# Fitting a nanobody to a bacterial peptidase domain

The surface this nanobody covers is a patch of strands rich in leucine, methionine and isoleucine, bordered by loops that mix hydrophobic, polar and charged side chains. It belongs to a Peptidase S24/S26A/S26B/S26C domain-containing protein from Gammaproteobacteria.

Target sequence: MARQHALWMDVVGGCMAPQLNPGQRVAVINCRFYWPGDIVTFCAWDGQLLVHRMLGYRLKNGHLELVTCADRASKNDVPVRPDQVIGKVVDVNPPSNLLPVSYARRVQAIMRYCQLAWQQTRTRLKI

Starting nanobody (VHH): EVQLVESGGGLVQAGGSLRLSCVASGITISNNILAWYRQPPGNERDWVATIFKFGTPYADSVKGRFTVSRDNAKNTLYLQMNSLEPEDTATYYCWDYNNNIWGQGTLVTVSS

The two are predicted to dock like this:
Amino acid sequence: MARQHALWMDVVGGCMAPQLNPGQRVAVINCRFYWPGDIVTFCAWDGQLLVHRMLGYRLKNGHLELVTCADRASKNDVPVRPDQVIGKVVDVNPPSNLLPVSYARRVQAIMRYCQLAWQQTRTRLKI
Amino acid sequence: EVQLVESGGGLVQAGGSLRLSCVASGITISNNILAWYRQPPGNERDWVATIFKFGTPYADSVKGRFTVSRDNAKNTLYLQMNSLEPEDTATYYCWDYNNNIWGQGTLVTVSS
């Protein structure tokens, strides 16, 4: 069962390089739920449309938020609310090795999530 | 030719309401990612809200007070602004992401 109308968007910036480079376009579909390793497009807190790796969910004050990170970044994004999410990347033109998201990439996303959660100020400083 | 024209700005007292309009021509707004930005006097342009097929995210400073909507029959994007504060004083711009086209802006002045 699929939401079959993909939205095509332009890639800007190199934060997901070399898998996703400026000048490429991505097709996204909106999903009820996203998995670690997925590539998601979302509207950031300053209105920028970003294409980053989904690492996992966190629960904050009764609401689920997505934790995302650019592959080339050293720290995670500001948490993303579901209403900021345009969708997950399901196609890239010209093609890239970004898709399909490999099992290894999903494990890496989970490991990155745990590492970042450990490094967070208040949440990880409970230690 | 894609063209965005804003209107509805003016002078309003704090606590008041205004509705801005952005009339689009050359596009069907239900298919594009459109946004409202504002530029306070002497400051940089700030994001207000974005509308796309699956959602309408708002900046934290306006959430709960501003509402974006569209009227497909009139090909018009609206910004309903309630509980206005003096810091909402700015020129408001409509933006079409898909074509990278800006409107000319409409001035909103909120007096205390």

Residues are numbered sequentially along each chain, not by an antibody scheme. Every structure and outcome here is a computed prediction, untested by experiment.

At the start, the binder's I33 in CDR1 rests on target L7, M9 and L49. Y97 in CDR3 shares M9 and L49 and hydrogen-bonds to the backbone of target D10. In CDR2, F52 meets target V85 and I86, F54 meets N30, and P57 meets C43 and Q84. Framework residue W47 covers target C43, W45, D46 and G47. Each step modifies the current lead, the best design so far.

1. What does I33V+Y97R do? Predicted binding is much weaker, and no reliable pose emerges. Valine shortens the side chain lying on target L7, M9 and L49, while arginine replaces a ring with a charge beside the same hydrophobic patch. Either could plausibly loosen the packing.

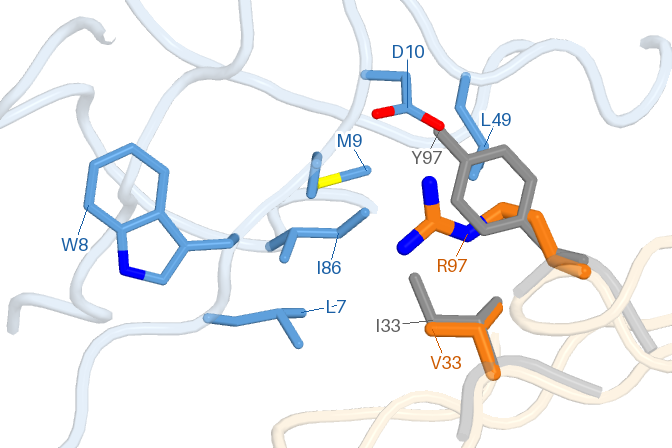
I33V+Y97R laid onto the earlier pose near target L7, M9 and L49, with old side chains gray, new ones orange and target residues blue. Here and below, any dashes link polar atoms that lie close in one sampled model; the text counts only contacts that most of the models share.

2. How does F52Y+P57H fare? It ranks far lower, and the binder cannot be placed confidently. Tyrosine brings a hydroxyl toward target V85 and I86, and histidine puts a bulkier ring where proline meets C43 and Q84. Crowding or added polarity may be responsible.

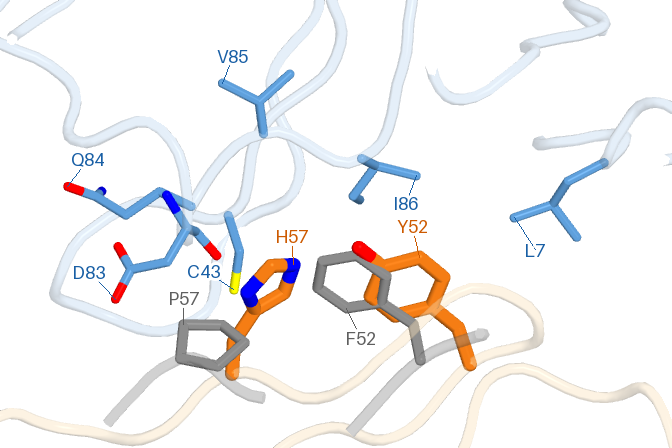
F52Y+P57H near target C43, Q84, V85 and I86.

3. What about F54R+T56G, also in CDR2? The modelled interaction gets much weaker, with no dependable pose. The ring against target N30 is gone, and although T56 only grazes target D83, glycine there could make the loop too flexible.

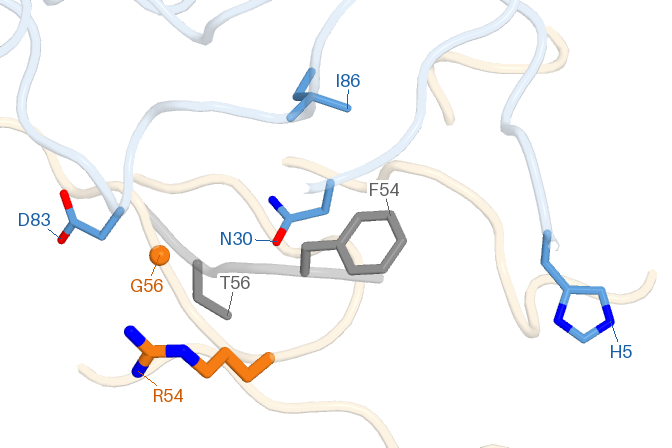
F54R+T56G laid onto the earlier pose near target N30, D83 and I86.

4. What follows from T56E+Y97F? The pair is predicted to diminish binding. F97 still lies against target M9 and L49 but lacks the hydroxyl for the hydrogen bond to D10's backbone. That loss is a likely cause, though E56 also brings a negative charge near target D83.

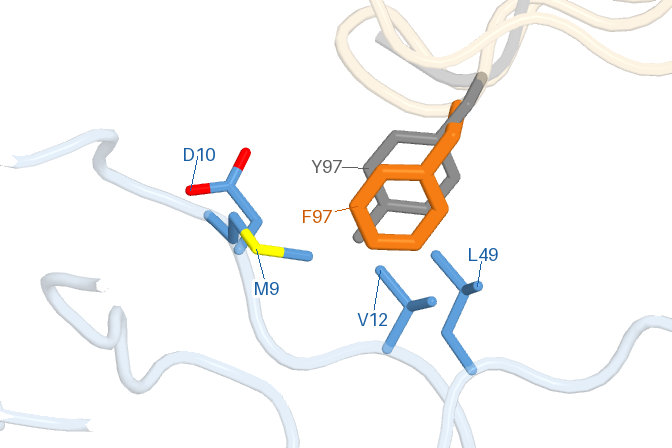
Y97F beside target M9, D10, V12 and L49.

5. How does the design respond to K53R+F54Y? Predicted binding is far weaker, and the pose becomes uncertain. K53 hardly reaches target H5 and arginine preserves its charge, while tyrosine merely adds a hydroxyl to the ring on target N30. These contacts do not explain so large a drop.

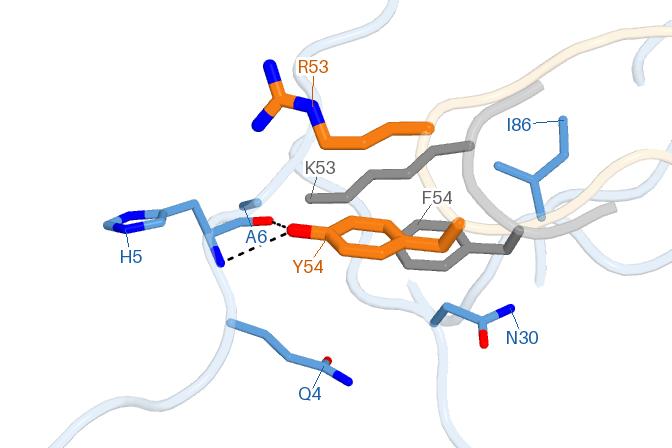
K53R+F54Y near target H5, N30 and I86.

6. Where does F52S+Y97M rank? Far lower, without a trustworthy pose. Serine offers little surface to target V85 and I86, and methionine cannot reproduce tyrosine's hydrogen bond to target D10. Removing both rings probably costs too much packing.

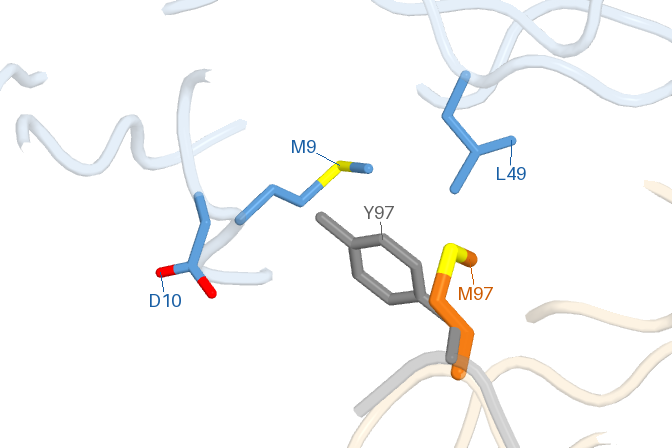
Y97M laid onto the earlier pose near target M9, D10 and L49.

7. What happens with I33Y+Y97L? The modelled interaction gets far weaker, leaving no convincing placement. Both original residues lean on target M9 and L49. Tyrosine may be too large for isoleucine's space, and leucine gives up both a ring and a hydroxyl.

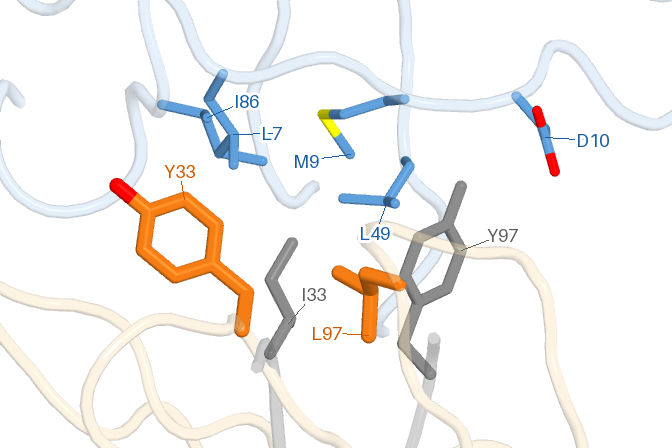
I33Y+Y97L near target L7, M9, D10 and L49.

8. And F52I+Y97M? This pair is predicted to diminish binding sharply, with the pose unresolved. Isoleucine keeps a hydrophobic side chain for target V85 and I86, yet the outcome resembles step 6. Both steps include Y97M, so neither isolates position 52.

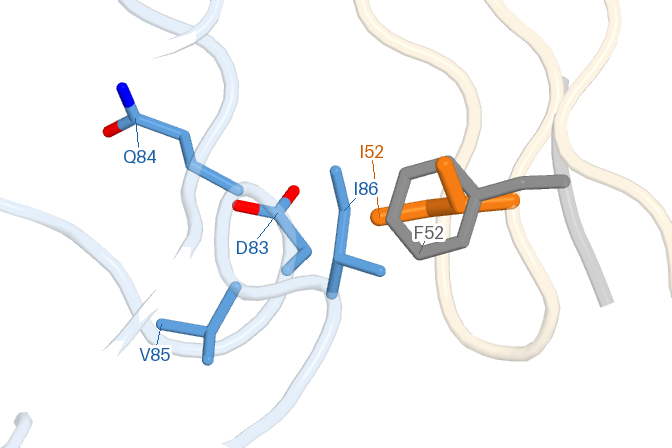
F52I beside target D83, Q84, V85 and I86.

9. What is the effect of F52T+F54D? Predicted binding is much weaker, and no clear pose is found. Small polar side chains replace the rings covering target V85, I86 and N30, presumably stripping CDR2 of much of its grip. The starting design remains the current lead.

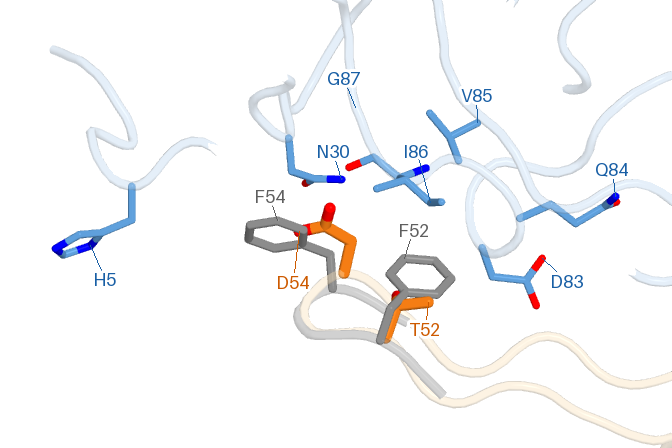
F52T+F54D laid onto the earlier pose near target N30, V85 and I86.

10. How does F54W+N100R compare? It ranks higher and becomes the current lead. The larger ring of W54 keeps target N30 and reaches I86. In CDR3, N100 has no steady partner, whereas R100 forms a salt bridge with target D10. Meanwhile, the hydrogen bond from binder Y97 moves from the backbone of target D10 to that of G47. Extra packing and charge pairing may both contribute.

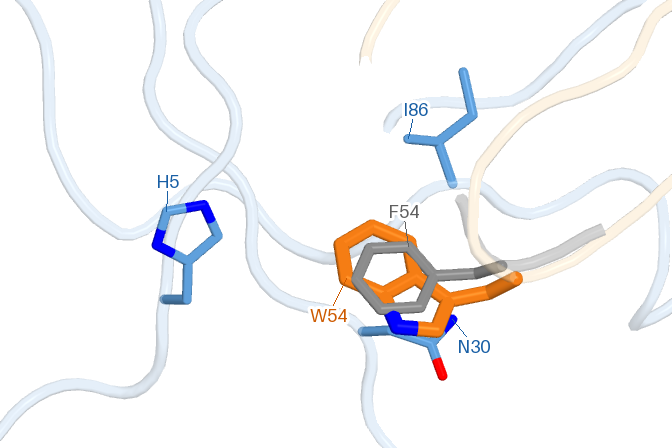
F54W beside target H5, N30 and I86.

11. What does S30E+F52W do to this lead? Predicted binding is about the same, so neither substitution is kept. Binder position 30 has no steady contact before or after. W52 adds target C43 to Q84, V85 and I86, and W54 gains target L7 and I29, but I33 loses its contact with L7. These changes may offset each other.

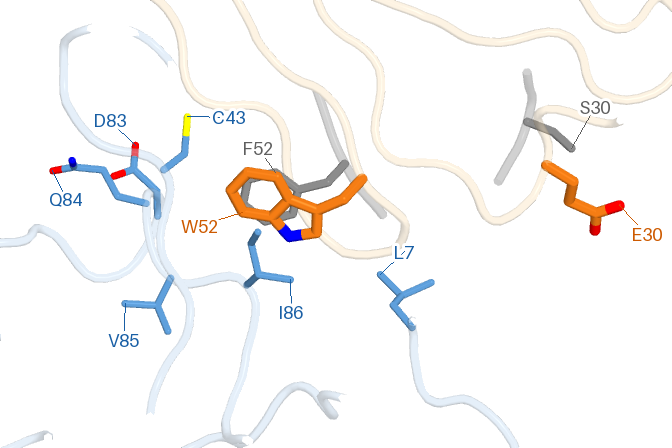
S30E+F52W with target L7, C43, Q84, V85 and I86.

12. How about N31D+T56S? The ranking is essentially unchanged, and the current lead stays. Binder position 31 still just brushes target L7, as position 56 does D83, which suggests that these peripheral sites tolerate modest changes.

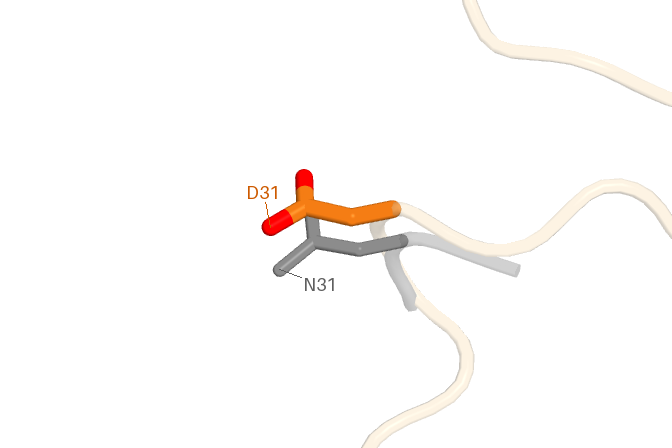
N31D, with no target residue close enough to be drawn.

13. What comes of combining N31D+F52W? The modelled interaction gets weaker. This time W52 keeps target V85 and I86 but trades Q84 for N30, and binder W54 loses I86. Each substitution has appeared in a neutral pair, so context seems to matter, perhaps because the neighboring tryptophans compete for space.

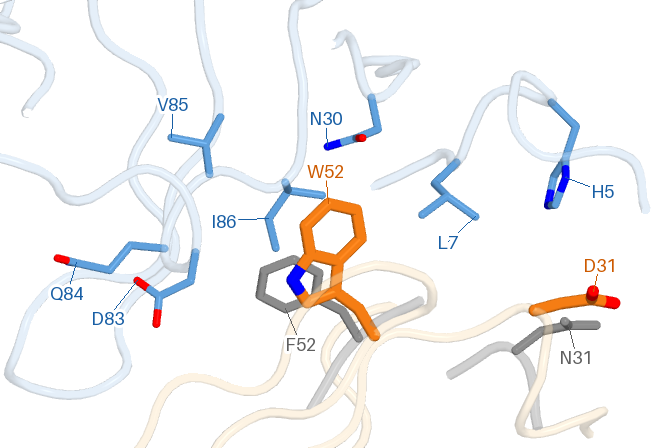
N31D+F52W with target N30, Q84, V85 and I86.

14. What does P57T+Y58R bring? It is predicted to boost binding, and both substitutions join the current lead. T57 retains proline's packing on target C43 and Q84, adds D83, and hydrogen-bonds to R81 and D83. Where Y58 only skims target R81, R58 hydrogen-bonds to it through its own backbone, so the new charge is not an obvious benefit. Binder K53 also gains a hydrogen bond to the backbone of target H5, and W54 reaches target L7 and V28, while F52 lets go of Q84. Replacing rigid proline may let CDR2 settle against this polar edge, though neither substitution is tested alone.

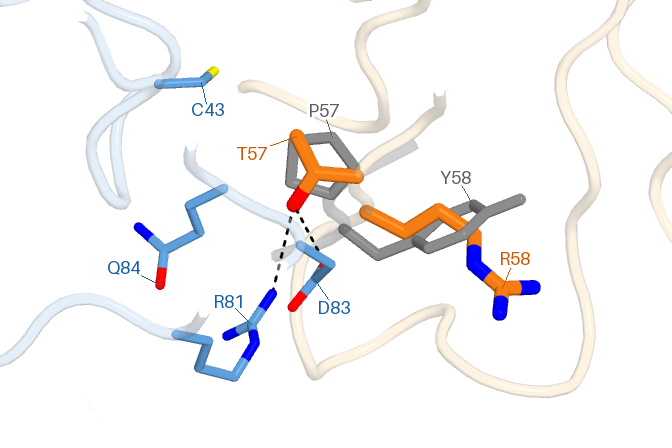
P57T+Y58R beside target C43, R81, D83 and Q84.

15. How does T50V+Y97Q turn out? It ranks far lower and yields no reliable pose. Valine removes the hydroxyl from a CDR2 residue touching target C43. Glutamine replaces the tyrosine that lies on target G47 and L49 and bonds to G47's backbone. Either loss could matter.

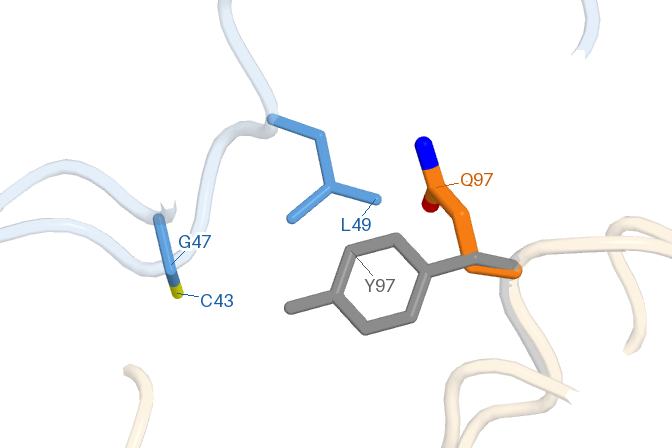
Y97Q laid onto the earlier pose near target C43, G47 and L49.

16. What happens with N31I+I33D in CDR1? Predicted binding is far weaker, and the binder adopts a different pose. Position 31 loses its faint contact with target L7. Position 33 leaves target L7, M9 and L49 and forms a salt bridge with R25 instead. The hydrophobic patch probably cannot accommodate a carboxylate.

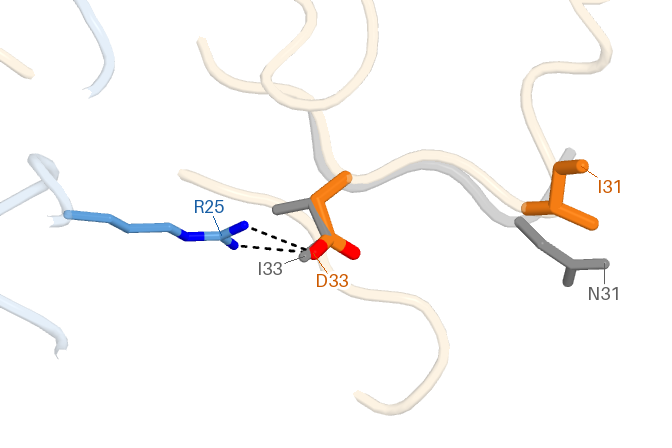
N31I+I33D near target R25, with the old binder laid onto the new pose.

17. Where does T56S+Y97S land? It ranks lower, so the current lead holds. S56 remains at the fringe of target D83, while S97 loses the packing and hydrogen bond at target G47 and scarcely reaches L49. Since T56S belongs to a neutral pair in step 12, the missing tyrosine is the likelier cause.

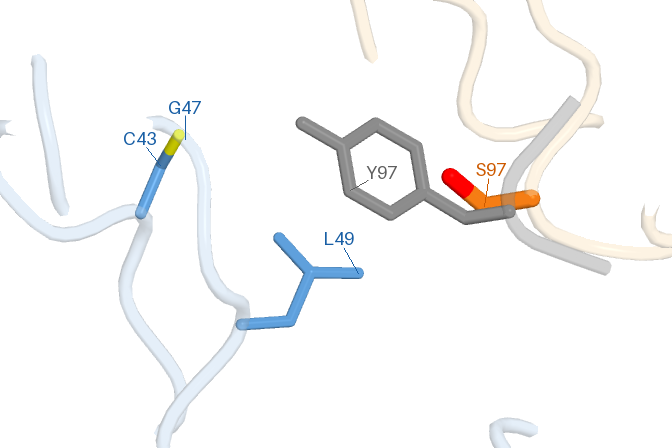
Y97S beside target C43, G47 and L49.

The best design is the one from step 14, carrying F54W+P57T+Y58R+N100R. It ranks far higher than the start, and its interface is predicted with moderate confidence.

Final sequence: EVQLVESGGGLVQAGGSLRLSCVASGITISNNILAWYRQPPGNERDWVATIFKWGTTRADSVKGRFTVSRDNAKNTLYLQMNSLEPEDTATYYCWDYNNRIWGQGTLVTVSS

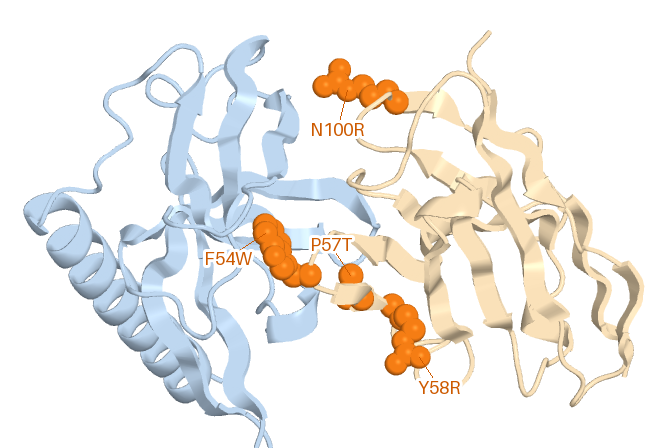
The final complex, with the target pale blue, the binder pale orange and the side chains of F54W+P57T+Y58R+N100R as orange spheres.

For this target, the predictions favor a hydrophobic center with polar partners around it. In the center, that means isoleucine at binder position 33 for target L7, M9 and L49, phenylalanine at 52 for V85 and I86, and a broad tryptophan at 54 spanning L7, N30 and I86. Tyrosine at 97 supplies both a ring for target L49 and a hydrogen bond to G47's backbone. Binder T50 and the never-varied W47 cover target C43.

At the rim, the favored design has arginine at 100 to pair with target D10 and threonine at 57 to hydrogen-bond with R81 and D83. Target R81 also engages the backbone of binder R58 and forms a salt bridge with binder D60. Because substitutions always come in pairs here, preferences at single positions are inferences. With that caveat, the predictions argue against a charge at 33, small or charged replacements for the rings at 52 and 54, and giving up tyrosine at 97. Even adding a hydroxyl to the ring at 52 or 54 deserves caution.